Client: How does a binder grip a site where greasy side chains sit among charges and exposed backbone? My target is a pentapeptide repeat-containing protein from Oscillatoriales.

Target sequence: MQLWTLLTRLMPTERGANLKNGFLSRLNCQNTNLTGADLSDADLGEAGFHKATLIGANLSNTKLHQTGFWNSDLTGANFSGAIMDETSFDGSNLCHANLMGARPDPEYDDSNTINLCGKWEDATLCNTVMPDGTIRNDNCTA

Starting binder: DIFRDNIQEVIGIAEDYYEGSGGSPDIAKIANMLKDVKASGDLNALRDAIAEMDKKIEENKGDKRLQSMITSIKNAAELILEEAEN

Predicted complex (target, then binder):
Amino acid sequence: MQLWTLLTRLMPTERGANLKNGFLSRLNCQNTNLTGADLSDADLGEAGFHKATLIGANLSNTKLHQTGFWNSDLTGANFSGAIMDETSFDGSNLCHANLMGARPDPEYDDSNTINLCGKWEDATLCNTVMPDGTIRNDNCTA
Amino acid sequence: DIFRDNIQEVIGIAEDYYEGSGGSPDIAKIANMLKDVKASGDLNALRDAIAEMDKKIEENKGDKRLQSMITSIKNAAELILEEAEN
Repeated sequence: MQLWTLLTRLMPTERGANLKNGFLSRLNCQNTNLTGADLSDADLGEAGFHKATLIGANLSNTKLHQTGFWNSDLTGANFSGAIMDETSFDGSNLCHANLMGARPDPEYDDSNTINLCGKWEDATLCNTVMPDGTIRNDNCTA
Repeated sequence: DIFRDNIQEVIGIAEDYYEGSGGSPDIAKIANMLKDVKASGDLNALRDAIAEMDKKIEENKGDKRLQSMITSIKNAAELILEEAEN
């Protein structure tokens, strides 16, 4: 919490912020606009994003152990190669998001399947590239 | 003094990461350099601390978690430096 409060005070904007490789574990972000931010390769373990906007954000190769994206806009976000364990997308919009190559966390699970907190269907899925490369279109209607 | 207050917040982050790293001597050195920056108010001391953080990130290629911790300290320090220069 100290780190995030300091960063948001000093950054000119959270939009497009460069947070690549950051140690952002246990952050609690509410109503934050991280549109276009680069969070690639960051450690987001146990972080929470509540009603956050992450449109087009780069979350590739992030560590998402027990990370929650609750009621957040993840439209077009890049999760490619992300490491997921007990990750939640409940109430979030994953339309046009890319999860290609997302994989389980070998530190916590040696299976071939991602252990979500919840189900993929807890999120809005439209033109969503799933970890295996298939495309889900469950919620493409208004 | 906004500069010294901001440096103190980064010192607190470094001290939390010191504990979270199991007592990393690299983070301890960084925290001590930041304490010297706060005491002096010297922007060159802050630049020297940032350079040391870059060095420690490079030296710790086998420890991704430690690299990420130091990267976060560095990002905050760089923002403070940018504010102080403007």

Consultant: It has to cover the nonpolar groups without stranding the polar ones. The starting binder sets helices 1 and 4 against a target helix bearing Leu3, Leu6, Arg9 and Leu10, and a target loop bearing Asn21 and Phe23. Every structure and binding outcome here comes from computation rather than experiment.

Client: In helix 1, binder Glu9 touches target Leu6 and forms a salt bridge with target Arg9. Would changing glutamate 9 to aspartate make the complex more or less stable?

Consultant: More stable, by prediction, so Asp9 is carried forward. It keeps both interactions and adds target Met1, while binder Ser72 gains contact with target Leu3. The shorter side chain may let the helices settle closer while preserving the charge pair.

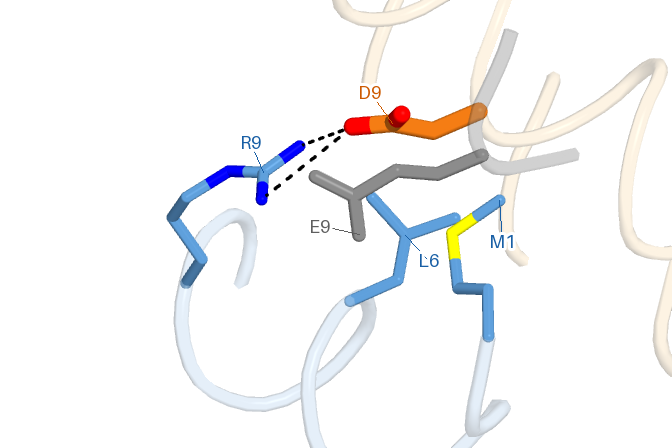
Glutamate 9 to aspartate, with the old side chain gray, the new one orange, and target Met1, Leu6 and Arg9 blue. The close-ups each come from a single predicted structure, whose polar contacts are dashed; a bond that most other predictions lack is treated as absent in the text.

Client: Binder Gln8 has no steady partner, and Arg65 in helix 4 rests on target Phe23. Would glutamine 8 to asparagine plus arginine 65 to glutamate hurt binding?

Consultant: Yes, it's predicted to hurt badly. No reliable bound arrangement emerges, so there are no new contacts to read. Reversing the charge at 65 is a plausible cause, but this trial cannot separate the replacements.

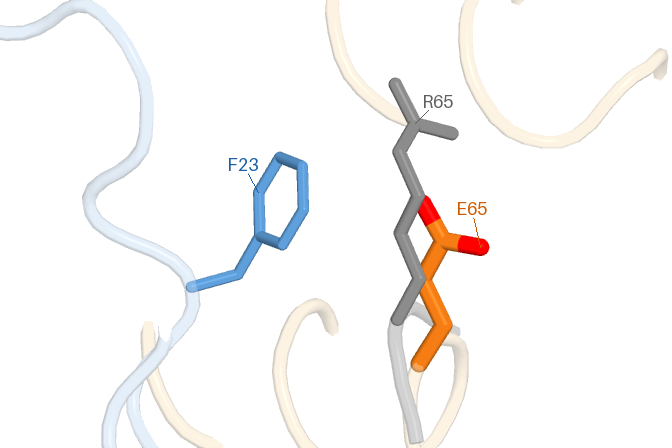
Arginine 65 to glutamate, beside target Phe23.

Client: Binder Ala76, in helix 4, grazes target Leu6, Leu7 and Leu10. In what direction, if any, would alanine 76 to tyrosine move binding?

Consultant: Sharply downward in the prediction, which cannot place the binder with confidence. The space facing those leucines probably fits a methyl group but not an aromatic ring.

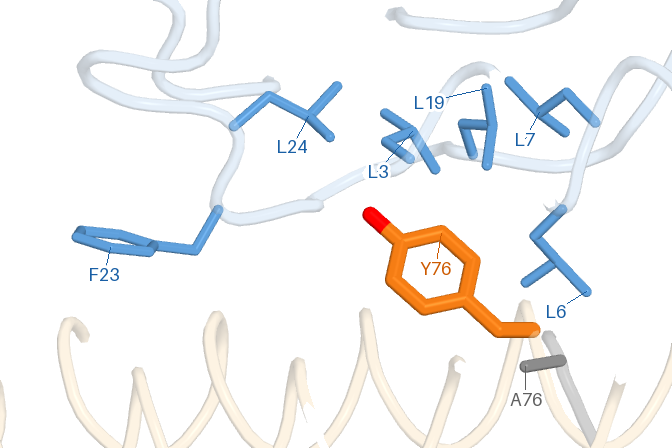
Alanine 76 to tyrosine, among target Leu3, Leu6, Leu7, Leu19 and Phe23.

Client: Binder Asn6 hydrogen-bonds to target Arg9, binder Ile13 lies against target Met1, Leu3 and Leu6, and binder Asn75 skims target Asn18, Leu19 and Lys20. With asparagine 6 to aspartate, isoleucine 13 to lysine and asparagine 75 to tryptophan, is the complex more or less stable?

Consultant: Much less stable, as modelled, with no dependable pose. Lysine would put a charge among nonpolar side chains, and tryptophan might crowd the loop, though no single replacement can be blamed.

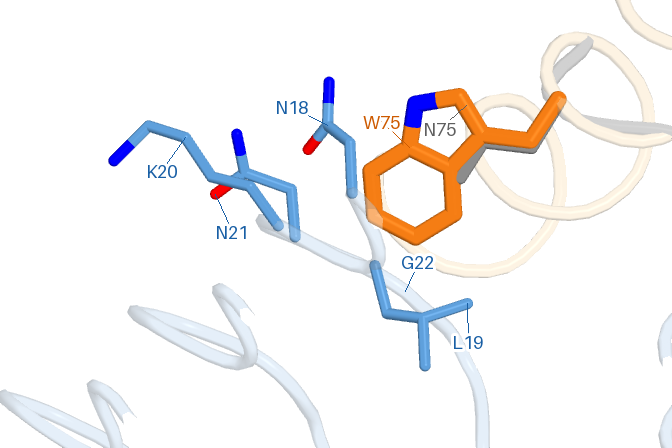
Asparagine 75 to tryptophan, overlaid on the earlier design's pose beside target Asn18 through Gly22.

Client: Would arginine 65 to tyrosine alone, at the binder's contact with target Phe23, hurt how it sticks?

Consultant: Yes, a large loss is predicted, and the binding geometry becomes uncertain. An aromatic neighbour does not guarantee that another ring will fit. Since both tyrosine and glutamate remove it, arginine's positive charge or flexible reach may matter.

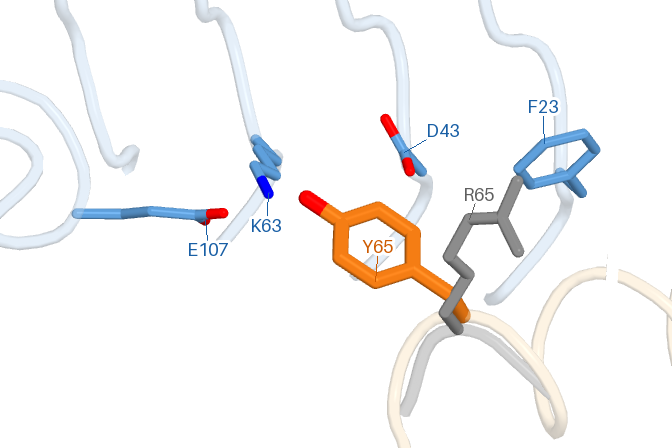
Arginine 65 to tyrosine, overlaid on the earlier pose near target Phe23, Asp43, Lys63 and Glu107.

Client: Binder Val10 and Asp16 lightly touch target Leu6 and Met1, respectively. Binder Lys64 hydrogen-bonds to target Asn21 and the backbone of target Asp41. Which way would valine 10 to leucine, aspartate 16 to proline and lysine 64 to leucine move binding?

Consultant: Steeply downward, by computation, leaving no trustworthy complex. Proline could disrupt helix 1, and a leucine side chain cannot make lysine's hydrogen bonds. The individual effects remain entangled.

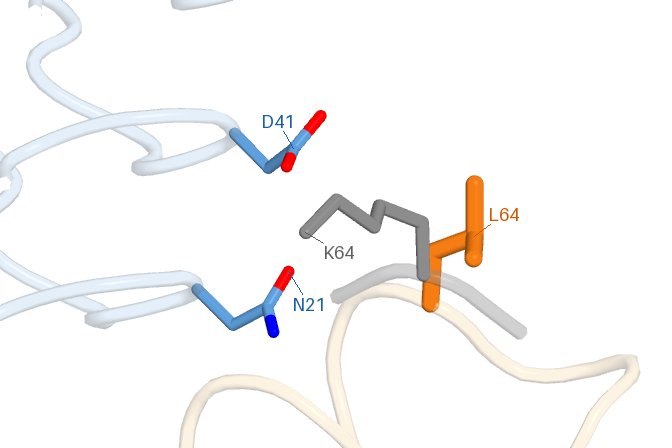
Lysine 64 to leucine, beside target Asn21 and Asp41.

Client: In helix 4, Lys64 holds those same partners and Ile80 contacts target Leu10. If lysine 64 to glutamine and isoleucine 80 to tyrosine go into the binder, does stability rise or fall?

Consultant: It is predicted to fall a long way, with no clear docking position. Glutamine is shorter than lysine and uncharged, while tyrosine may be too bulky at 80. Either could be responsible.

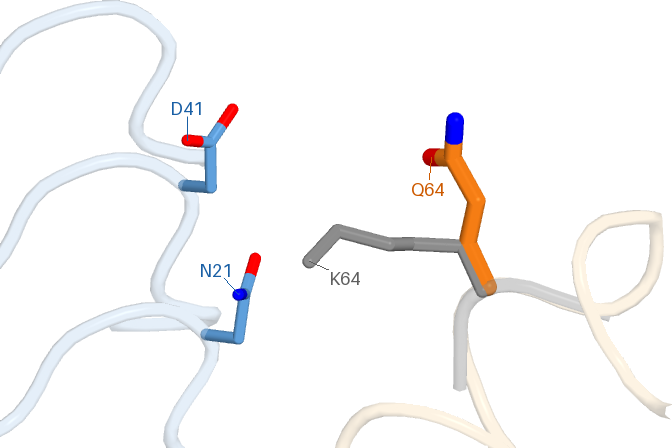
Lysine 64 to glutamine, overlaid on the earlier pose with target Asn21 and Asp41.

Client: Binder Lys64 and Thr71 both meet target Asn21, and binder Ala76 sits by the target's helical leucines. Would lysine 64 to tyrosine, threonine 71 to isoleucine and alanine 76 to valine hurt?

Consultant: Yes, severely, according to a prediction that leaves the interface unresolved. Altered polar contacts at the loop or crowding at 76 could each explain it.

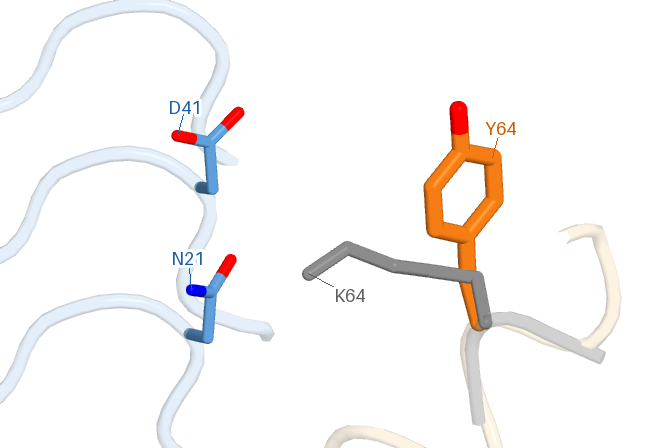
Lysine 64 to tyrosine, superimposed on the earlier pose beside target Asn21 and Asp41.

Client: Where would binding go with glutamine 8 to tryptophan and lysine 64 to glutamine? Binder Gln8 lacks a lasting contact, whereas Lys64 links to target Asn21 and Asp41.

Consultant: Far downward, as computed, again without a credible pose. Every variant lacking Lys64 has fared poorly, which suggests its hydrogen bonds or charge matter, although each carries other replacements too.

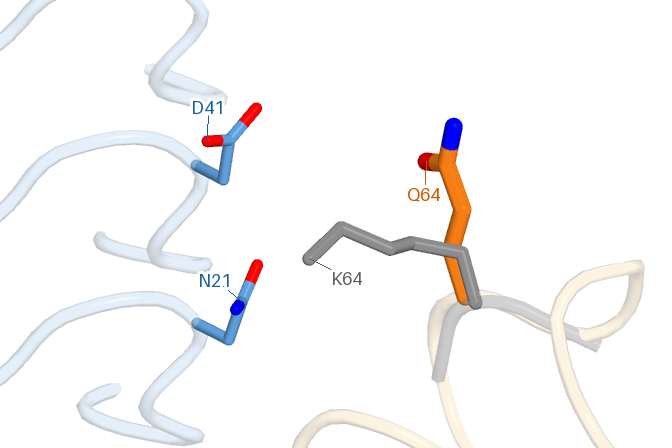
Lysine 64 to glutamine, placed on the earlier pose near target Asn21 and Asp41.

Client: Binder Asn75, in helix 4, only brushes target Asn18, Leu19 and Lys20. Would asparagine 75 to isoleucine leave the complex more or less stable?

Consultant: More stable in the prediction, and it joins Asp9 in the best design so far. Ile75 nestles against target Leu19, and binder Ser68 gains a hydrogen bond to target Asn21. A nonpolar side chain probably covers that leucine better than an amide does.

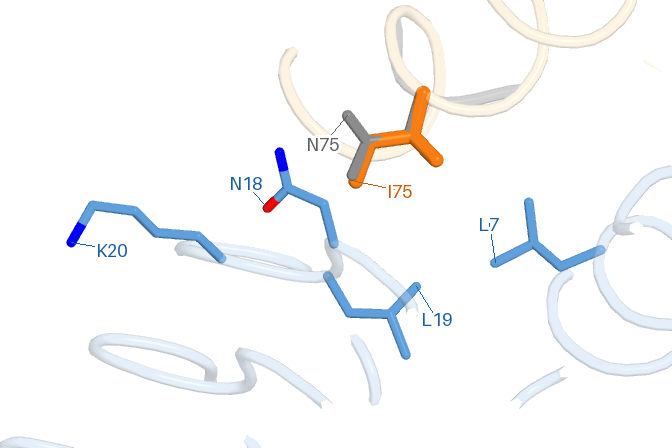
Asparagine 75 to isoleucine, with target Leu7, Asn18, Leu19 and Lys20.

Client: Binder Asp16, in helix 1, makes glancing contact with target Met1. Would aspartate 16 to tryptophan hurt binding?

Consultant: Yes, it's expected to hurt greatly, and the binder has no well-defined placement. So faint an original contact does not explain a loss this large.

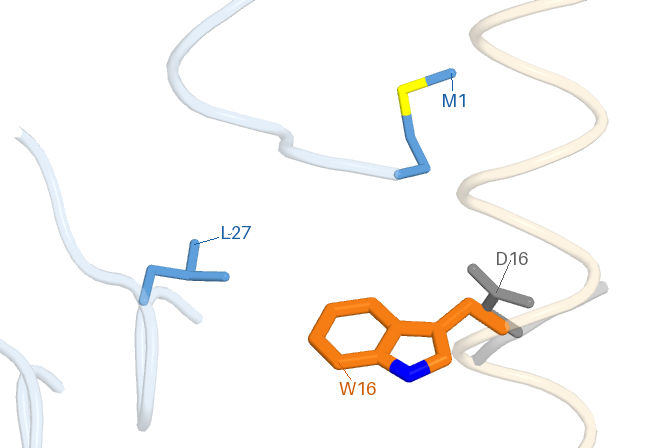
Aspartate 16 to tryptophan, near target Met1 and Leu27.

Client: In the binder, Val10 just reaches target Leu6, Gly20 has no regular partner, and Gln67 skims target Asn21. In what direction would valine 10 to leucine, glycine 20 to leucine and glutamine 67 to serine move binding?

Consultant: Upward, by prediction, and all three are kept. Binder Leu10 now packs against target Leu6, binder Leu20 grazes target Phe23, and binder Ser67 still skims target Asn21, to which binder Ser68 loses its hydrogen bonds. Better packing or a steadier helix 1 without glycine may compensate, but the credit belongs to the set. The earlier loss involving Leu10 probably reflects its companions.

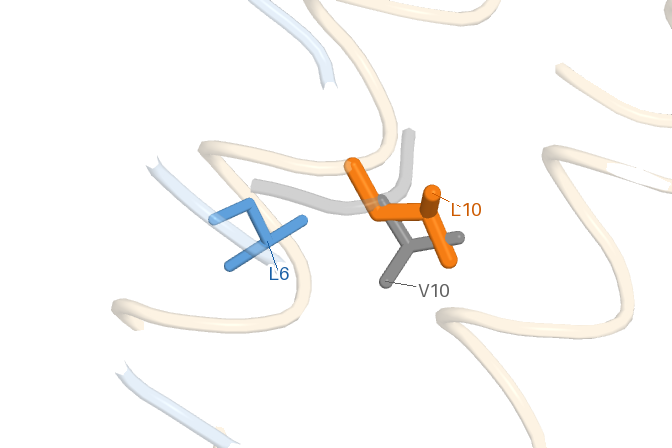
Valine 10 to leucine, beside target Leu6.

Client: Binder Leu79, in helix 4, lies against target Leu10 and Met11. Is the complex more or less stable with leucine 79 to phenylalanine?

Consultant: Far less stable, as modelled. Yet the ring keeps both partners and adds target Leu7 and Pro12, while binder Ser68 regains its hydrogen bonds to target Asn21. Those contacts don't explain the loss; perhaps the rigid ring fits with strain.

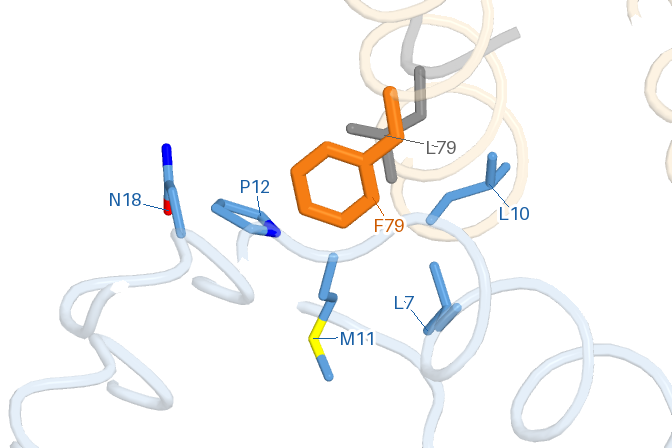
Leucine 79 to phenylalanine, among target Leu7, Leu10, Met11 and Pro12.

Client: Binder Ile13 covers target Leu3 and Leu6, and binder Lys64 still bonds to target Asn21 and Asp41. Would isoleucine 13 to tryptophan with lysine 64 to glutamine hurt?

Consultant: Yes, predicted binding drops heavily, and no convincing arrangement remains. Tryptophan may wedge the helices apart, but losing Lys64 clouds that inference.

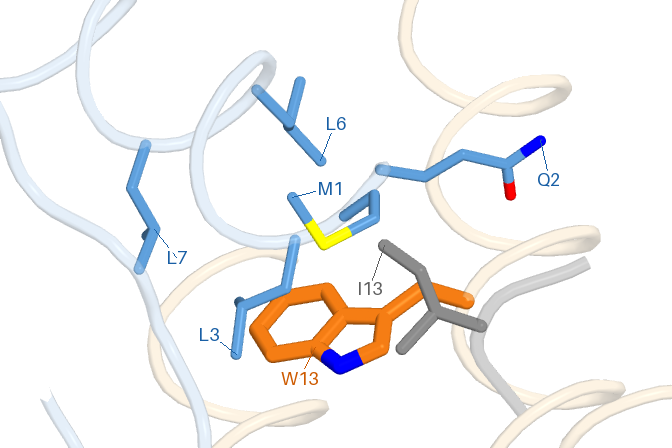
Isoleucine 13 to tryptophan, with target Met1, Gln2, Leu3, Leu6 and Leu7.

Client: Binder Ser68 touches target Asn21 and Phe23, sharing a backbone hydrogen bond with the latter, and binder Ile75 meets target Leu19. Which way would serine 68 to asparagine and isoleucine 75 to methionine move binding?

Consultant: Upward in the prediction, making this the best design so far. Asn68 spreads across target Asn21, Gly22 and Phe23 without that backbone bond, and Met75 retains target Leu19. Binder Ser72 and Ala76 pick up target Leu3 and Leu6, respectively, while binder Thr71 loses a hydrogen bond to target Asn21. Helix 4 may sit more snugly, through either replacement or both.

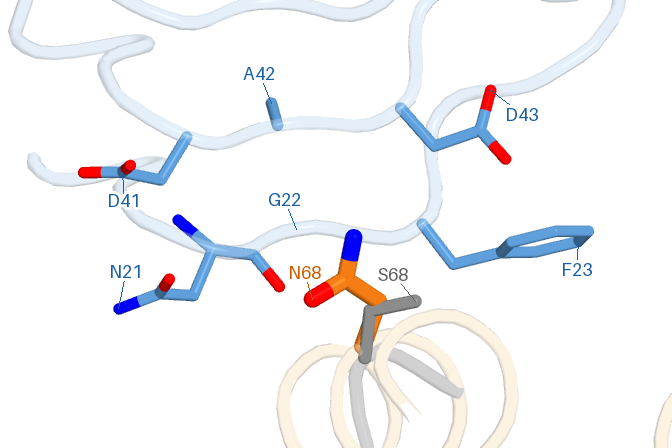
Serine 68 to asparagine, near target Asn21, Gly22, Phe23 and Asp41.

Client: Binder Thr71 rests against target Asn21. Would threonine 71 to leucine give a more or less stable complex?

Consultant: Much less stable, by computation. Leu71 still touches target Asn21, and binder Asn68 gains a hydrogen bond to that residue's backbone. However, Asn68 loses target Gly22, and binder Ser72 loses target Leu3. A larger, nonpolar group against this polar loop may shift the helix.

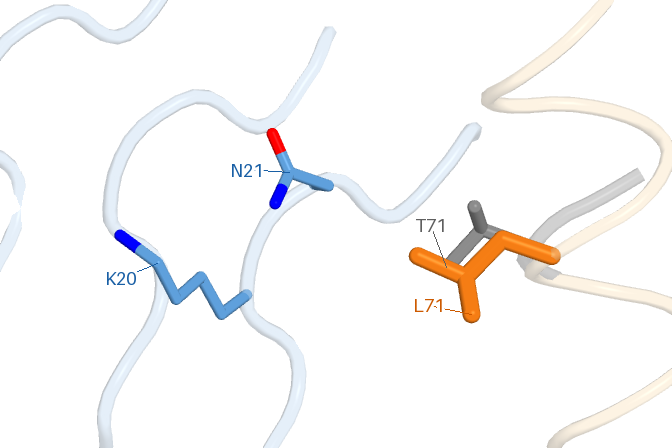
Threonine 71 to leucine, beside target Lys20 and Asn21.

Client: Would leucine 79 to valine hurt, where the binder meets target Leu10 and Met11?

Consultant: Yes, it's predicted to hurt, though the loss is not as drastic as with phenylalanine. Val79 keeps both partners, and binder Asn6 and Met75 gain target Leu10 and Gly22, respectively. But binder Ala76 loses target Leu6, and binder Ile80 loses target Leu10. Leucine's size and shape seem to suit this spot better than either alternative.

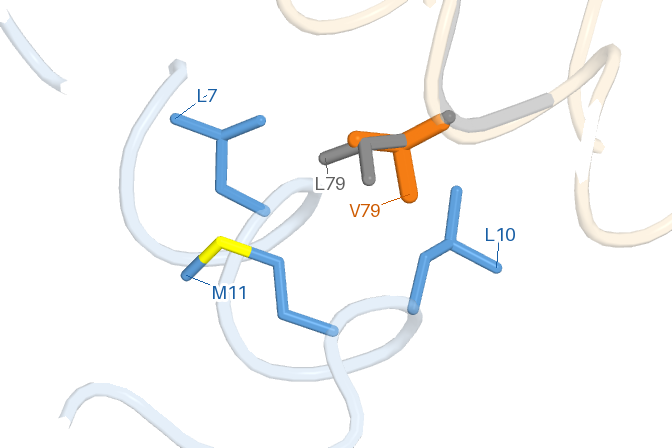
Leucine 79 to valine, with target Leu7, Leu10 and Met11.

Client: Which design comes out best overall?

Consultant: The binder carrying Asp9, Leu10, Leu20, Ser67, Asn68 and Met75. It has a confidently modelled interface and is predicted to bind far better than the start.

Its sequence: DIFRDNIQDLIGIAEDYYELSGGSPDIAKIANMLKDVKASGDLNALRDAIAEMDKKIEENKGDKRLSNMITSIKMAAELILEEAEN

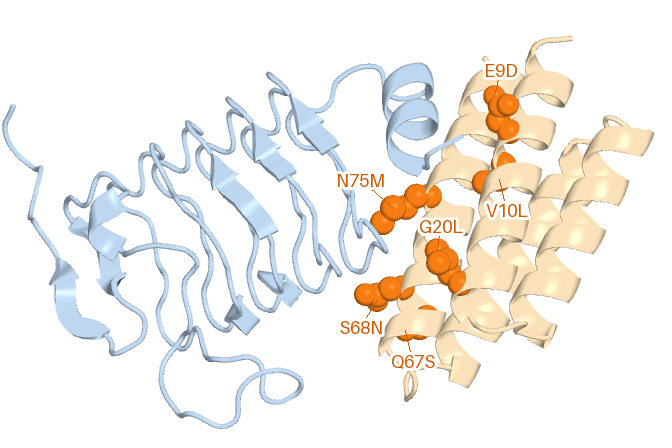
The whole final complex, with the target pale blue, the binder pale orange, and side chains that differ from the start as orange spheres.

Client: So what does this target want from a binder?

Consultant: Along the target's leucine-rich helix, the predictions favor closely fitted aliphatic side chains: binder Leu10, Ile13, Leu79 and Ile80, with a small Ala76. Beside them, a short acid at binder position 9 and the amide of Asn6 engage target Arg9.

At the loop, they favor isoleucine or methionine at binder position 75 against target Leu19, and compact polar residues, binder Asn68, Thr71 and Ser72, along target Asn21 to Phe23. Binder Tyr17 and Met69 cover that phenylalanine, while binder Lys64 bridges target Asn21 and Asp41. Lys64 looks worth keeping, though it is never replaced alone, and so does binder Arg65, despite having no steady contact in the final complex.

On the binder, the predictions argue against aromatic replacements at 16, 65, 76 and 79, leucine at 71 and valine at 79. They favor matching shape and polarity over simply touching more of the target.